# Substitutions in a minibinder against a DJ-1/PfpI domain-containing protein

The target is a DJ-1/PfpI domain-containing protein from Mycoplasma todarodis.

Target sequence: MNVGGDMKNIAILVADGFEDTELIGAIDFWTREEIDFDLISIHNKKEVKGSYFAKIDTIPIDGINFDNYEHLFIPGGKSGVHFQNFNRTTEIILDFYNKNKGVFAICAAPLLLHQANILKDKTFTCWPGLNLPKSTNSECEISGNVITGRDYLSTISFAKEVSKYIKK

Starting binder sequence: MASESLFRDPETGRVSLETMREKVDSGEIPKAGISPDDTEEQIKAKLEAAIDRLKERHGDSVNSDSIALYVAMQKLGLQ

In silico complex, binder last:
Amino acid sequence: MNVGGDMKNIAILVADGFEDTELIGAIDFWTREEIDFDLISIHNKKEVKGSYFAKIDTIPIDGINFDNYEHLFIPGGKSGVHFQNFNRTTEIILDFYNKNKGVFAICAAPLLLHQANILKDKTFTCWPGLNLPKSTNSECEISGNVITGRDYLSTISFAKEVSKYIKK
Amino acid sequence: MASESLFRDPETGRVSLETMREKVDSGEIPKAGISPDDTEEQIKAKLEAAIDRLKERHGDSVNSDSIALYVAMQKLGLQ
Repeated sequence: MNVGGDMKNIAILVADGFEDTELIGAIDFWTREEIDFDLISIHNKKEVKGSYFAKIDTIPIDGINFDNYEHLFIPGGKSGVHFQNFNRTTEIILDFYNKNKGVFAICAAPLLLHQANILKDKTFTCWPGLNLPKSTNSECEISGNVITGRDYLSTISFAKEVSKYIKK
Repeated sequence: MASESLFRDPETGRVSLETMREKVDSGEIPKAGISPDDTEEQIKAKLEAAIDRLKERHGDSVNSDSIALYVAMQKLGLQ
């Protein structure tokens, strides 16, 4: 029996203004799939608020060792401005990507992957309002270790493909 | 008594969107009435009103987890 408790499947980065459906829908699906995760606040707080009414308990990022996680997920929403202003966003994305770990993003969050320059040779989707070149309009795209989702309506399709990736 | 979630599945003990969908379908939980044509402000107003009704009817069972699941379900169109 593995009693370490220090290795988790997914590090989920969150900030105020996250899309409530994308985060809550995904973690609800993953919980039923017995995929574990931690919700990590880039604000270094114990609570973040969604764009609507969700309030979630989080782990402050200063207490996190990312080597304890197999994969990275970033939900979309209005939280994008906080990720853009956070000086470790690209560093963390590249750390997971370069270690060949899974990197998952939905809606507006694929912009962060684009800015980290990891989508250059990948098939990806994103929120259409980003107008990113070469983005498909699919609900979900899987390209190696990178999985992207289109919008909040794609949450379950995206979460399902992530689950398949982790379990294989 | 430990804090109870409004949407706990009695057989598994888990809180899920599936459990919430069942309670909305039965009429136990109100719909927010979100329409495809609603603006963001209209969605927020409808969700706030629906959350207030949840709190009035179910009291302490309406915690942060219950609210998060309700919002996600209503926006996914599971109404």

All structures and binding effects described here come from computation rather than experiment.

## Arg14 to Lys, Glu40 to Ala and Leu69 to Pro

In the starting binder, loop residue Arg14 grazes the target's Thr31 and Arg32, Glu40 in helix 2 forms a salt bridge with target Lys78, and Leu69 in helix 3 rests on target Ile24 and Asp28. Together, the substitutions are predicted to be damaging, so the starting design remains the current lead.

No reliable binding mode emerges. Proline may distort helix 3, and alanine cannot form the salt bridge, but these effects cannot be separated.

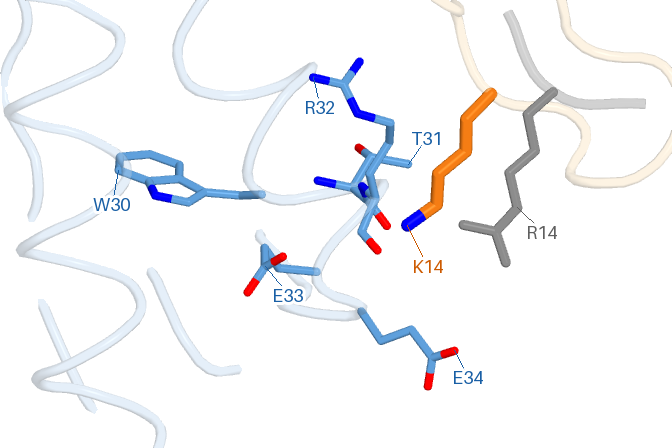
Arg14 to Lys, overlaid on the earlier pose, with the old side chain gray, the new one orange and target Trp30, Thr31, Arg32, Glu33 and Glu34 blue. Dashes in these pictures mark polar contacts in a single prediction; only those that persist from model to model count as bonds in the text.

## Ser64 to Thr

Ser64, in binder helix 3, only brushes target Lys55. Threonine is predicted to be neutral and is not retained. It makes fuller contact with Lys55, but the extra methyl group apparently adds little.

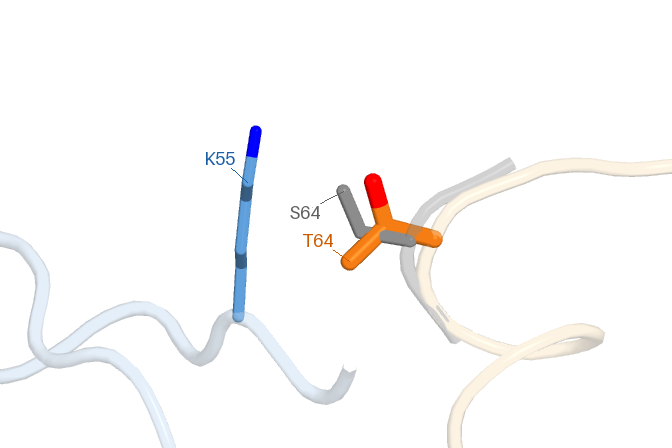
Ser64 to Thr beside target Lys55.

## Leu47 to Ile

Leu47, in binder helix 2, lies against the target's aromatic Tyr52 and Phe53. The isoleucine candidate scores below the current lead and is dropped. Its placement on the target is uncertain. The side chains are equal in size, so branching closer to the backbone probably spoils the fit.

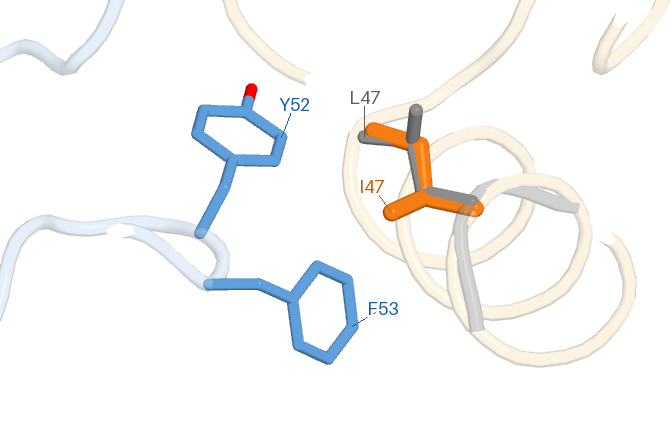
Leu47 to Ile, overlaid on the earlier pose, with target Tyr52 and Phe53.

## Ser64 to Asn

This candidate replaces binder Ser64, with its glancing contact to target Lys55, by asparagine. The substitution is expected to enhance affinity, and the candidate becomes the current lead. Asn64 settles against Lys55. Since threonine does so without benefit, the gain may depend on the reach or polarity of the amide.

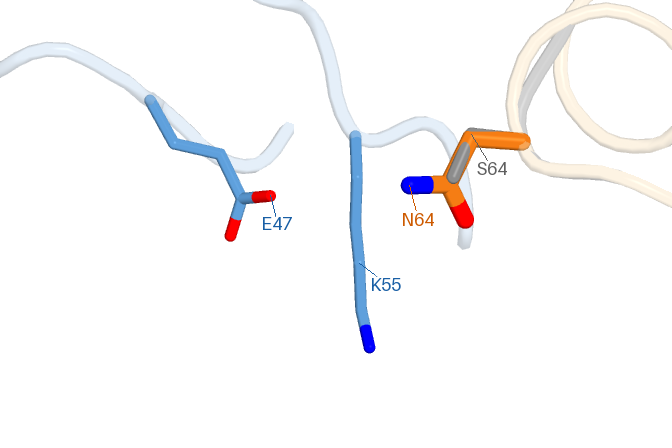
Ser64 to Asn near target Glu47 and Lys55.

## Ile51 to Val

Ile51, in binder helix 2, contacts target Phe53. Shortening it to valine is predicted to be strongly deleterious, and isoleucine stays. The candidate has no dependable bound structure. Valine lacks just one carbon, which suggests that the full length of isoleucine is needed to pack closely against the ring.

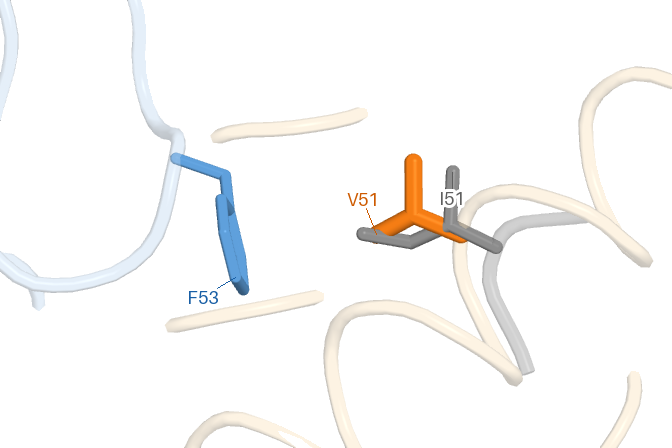
Ile51 to Val beside target Phe53.

## Leu47 to Met

Methionine replaces binder Leu47, the neighbor of target Tyr52 and Phe53. This candidate scores far below the current lead and is set aside. No convincing complex is obtained. Methionine and isoleucine are both hydrophobic, so the position seems to require the particular shape of leucine.

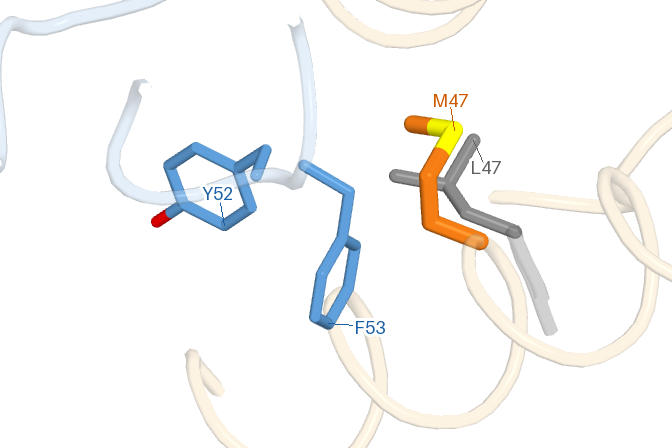
Leu47 to Met with target Tyr52 and Phe53.

## Asn64 to Ala

Binder Asn64, which leans on target Lys55, is trimmed to alanine. The change is expected to reduce affinity, so asparagine is kept. Ala64 makes no persistent contact with the target, supporting the inference that the amide side chain itself contributes.

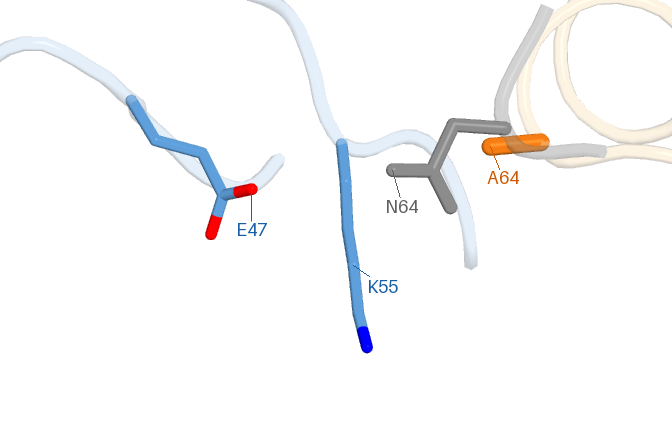
Asn64 to Ala near target Glu47 and Lys55.

## Val71 to Leu

Val71, in binder helix 3, sits against target Asp20 and Phe53. Leucine is predicted to be severely damaging and is not adopted. The binder can no longer be placed with confidence. Although leucine generally favors helices more than valine does, its added bulk may hold this helix away from the target.

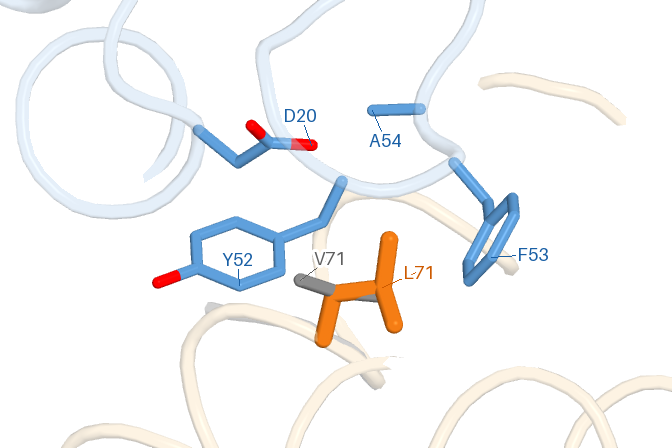
Val71 to Leu among target Asp20, Tyr52, Phe53 and Ala54.

## Leu17 to Trp

Leu17, in binder helix 1, touches target Asp28 and also forms a backbone hydrogen bond to it. Tryptophan is predicted to be tolerated, leaving the current lead unchanged.

Trp17 still touches Asp28, but the hydrogen bond disappears, as does the contact between binder Lys75 and target Tyr152. The site appears to have room for a large ring, though the contacts do not explain why these losses cost so little.

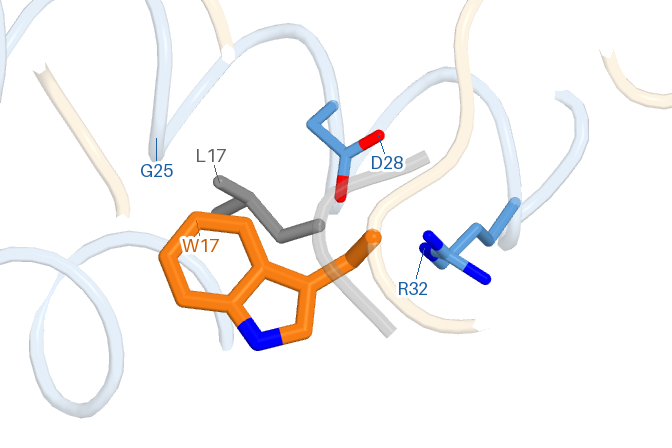
Leu17 to Trp near target Gly25, Asp28 and Arg32.

## Ile67 to Tyr, Lys75 to Leu and Gln79 to Met

In binder helix 3, Ile67 contacts target Phe53, while Lys75 forms a salt bridge with target Glu19 and lies along target Tyr52 and Tyr152. Binder loop residue Gln79 has no lasting target contact. The combined substitutions are expected to reduce affinity sharply, and none is kept.

The bound arrangement is unresolved. Loss of the salt bridge and crowding at Phe53 are both plausible causes, but neither is tested alone here.

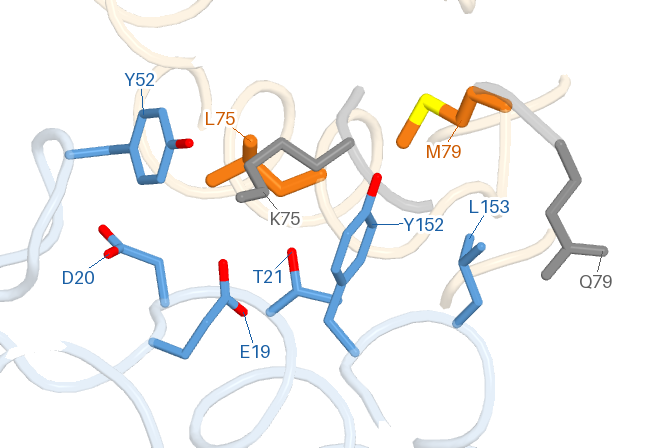
Lys75 to Leu and Gln79 to Met, overlaid on the earlier pose, with target Glu19, Asp20, Thr21, Tyr52, Tyr152 and Leu153.

## Leu69 to Tyr

In the current lead, Leu69 makes only marginal contact with target Ile24 and Asp28. Tyrosine is predicted to be advantageous, and this candidate, which also carries Asn64, takes over as the current lead.

Tyr69 packs against both target residues. Its larger ring probably fills space that leucine leaves open, and a hydrophobic ring with a polar tip suits a surface where isoleucine adjoins aspartate.

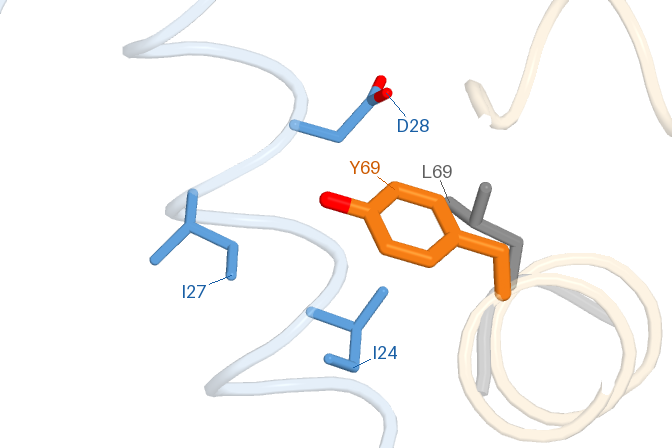
Leu69 to Tyr with target Ile24, Ile27 and Asp28.

## Glu18 to Asn, Leu47 to Phe and Lys75 to Pro

Glu18, in binder helix 1, makes no consistent target contact. Binder Leu47 meets target Tyr52 and Phe53, and binder Lys75 engages target Glu19, Tyr52 and Tyr152. The combination is predicted to be highly deleterious and is discarded.

No trustworthy pose results. Proline removes the charge and may disrupt helix 3, while phenylalanine may overfill a position already sensitive to shape. The share due to each substitution is unknown.

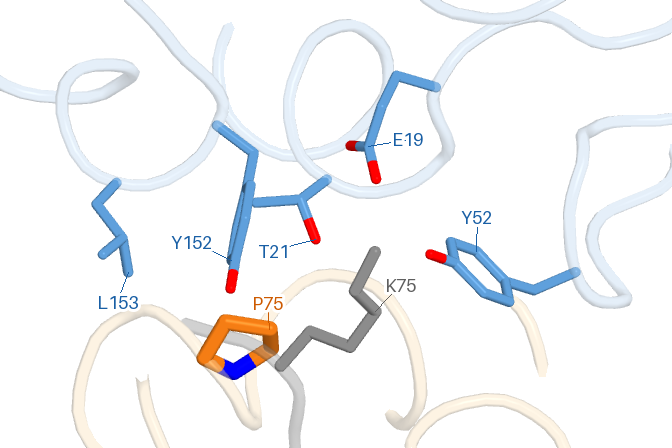
Lys75 to Pro near target Glu19, Thr21, Tyr52, Tyr152 and Leu153.

## Ile67 to Val

Binder Ile67, which rests on target Phe53, is shortened to valine. The candidate scores about level with the current lead, which keeps isoleucine. Val67 still reaches Phe53, although binder Val71 loses its contact with that ring. Side-chain length seems less critical here than at binder position 51.

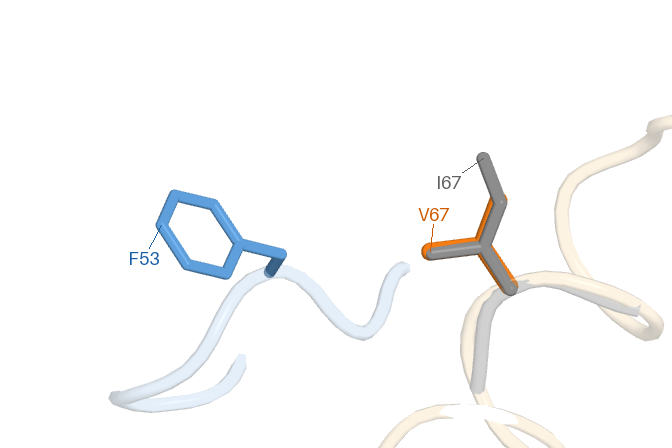
Ile67 to Val beside target Phe53.

## Leu17 to Ile

Isoleucine replaces binder Leu17, which has both packing and a backbone hydrogen bond with target Asp28. The predicted effect is neutral, and leucine stays.

Ile17 preserves both interactions. Elsewhere, binder Lys44 gains contact with target Phe53, binder Gln79 hydrogen-bonds to the backbone of target Leu153, and binder Glu40 loses contact with target Tyr52. Together with the tryptophan result, this suggests a permissive position.

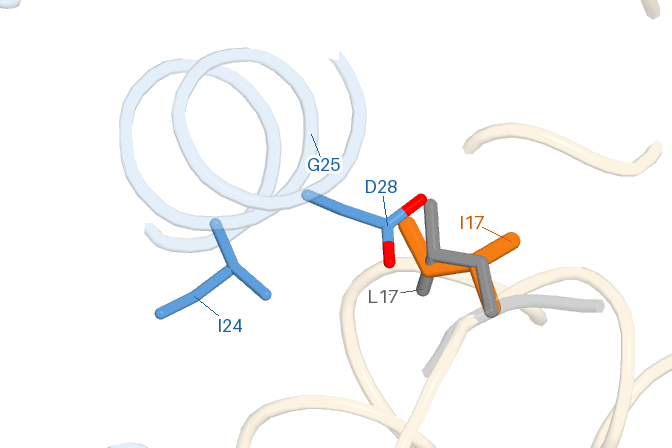
Leu17 to Ile near target Ile24, Gly25 and Asp28.

## Lys75 to Asp

Binder Lys75 pairs with target Glu19 and runs alongside target Tyr52 and Tyr152. Aspartate is expected to reduce affinity greatly, so lysine is retained. No well-defined complex is found. The likely reason is that a short acidic side chain repels Glu19 and also gives up the long aliphatic stem that contacts the tyrosines.

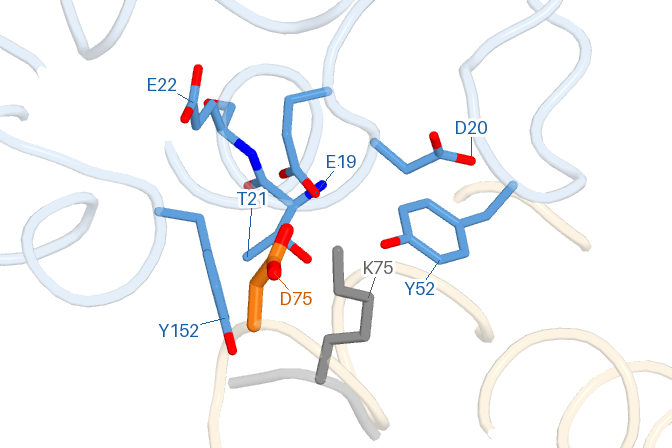
Lys75 to Asp, overlaid on the earlier pose, with target Glu19, Asp20, Thr21, Glu22, Tyr52 and Tyr152.

## Lys44 to Ser, Gln74 to Ser and Gly77 to Arg

Lys44, in binder helix 2, hydrogen-bonds to the backbone of target Ser51, touches target Tyr52 and sits near the like charge of target Lys78. The binder's Gln74, in helix 3, and Gly77, in the following loop, have no stable target contacts. The set is predicted to be beneficial and is carried into the current lead.

Ser44 keeps the Tyr52 contact without the hydrogen bond, and binder Glu40 no longer touches Tyr52. Neither Ser74 nor Arg77 steadily engages the target. Relief of repulsion from Lys78 is a plausible explanation, but no single substitution can be credited.

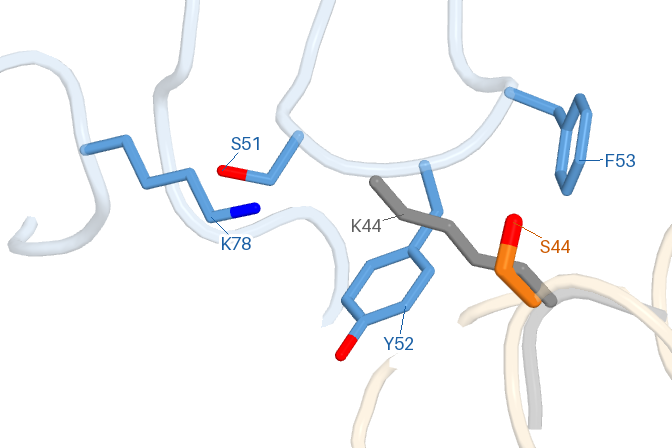
Lys44 to Ser with target Ser51, Tyr52, Phe53 and Lys78.

## The resulting design and what the target favors

The best design combines Ser64 to Asn, Leu69 to Tyr, Lys44 to Ser, Gln74 to Ser and Gly77 to Arg. It scores far above the starting binder, and its interface is predicted with confidence.

Final binder sequence: MASESLFRDPETGRVSLETMREKVDSGEIPKAGISPDDTEEQISAKLEAAIDRLKERHGDSVNNDSIAYYVAMSKLRLQ

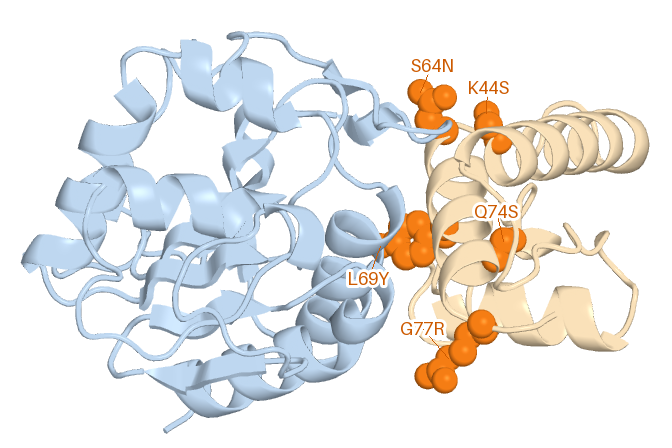
The final complex, with the target pale blue, the binder pale orange and side chains that differ from the start as orange spheres.

The predictions favor a closely fitted hydrophobic surface around target Tyr52 and Phe53, supplied by binder Ile43, Leu47, Ile51, Ile67 and Val71. Leucine at 47, isoleucine at 51 and valine at 71 are preferred even over similar residues, whereas position 67 accepts valine. Away from this cluster, binder position 17 tolerates hydrophobic side chains of differing size.

Along binder helix 3, the predictions favor lysine at 75 for target Glu19 and the nearby tyrosines, tyrosine at 69 over target Ile24 and Asp28, and asparagine at 64 beside target Lys55. A small neutral residue at binder position 44, near target Lys78, may also help, though that evidence comes from a combined change. They argue against reshaping the side chains at 47, 51 and 71, against reversing the charge at 75 and, less conclusively, against proline in helix 3.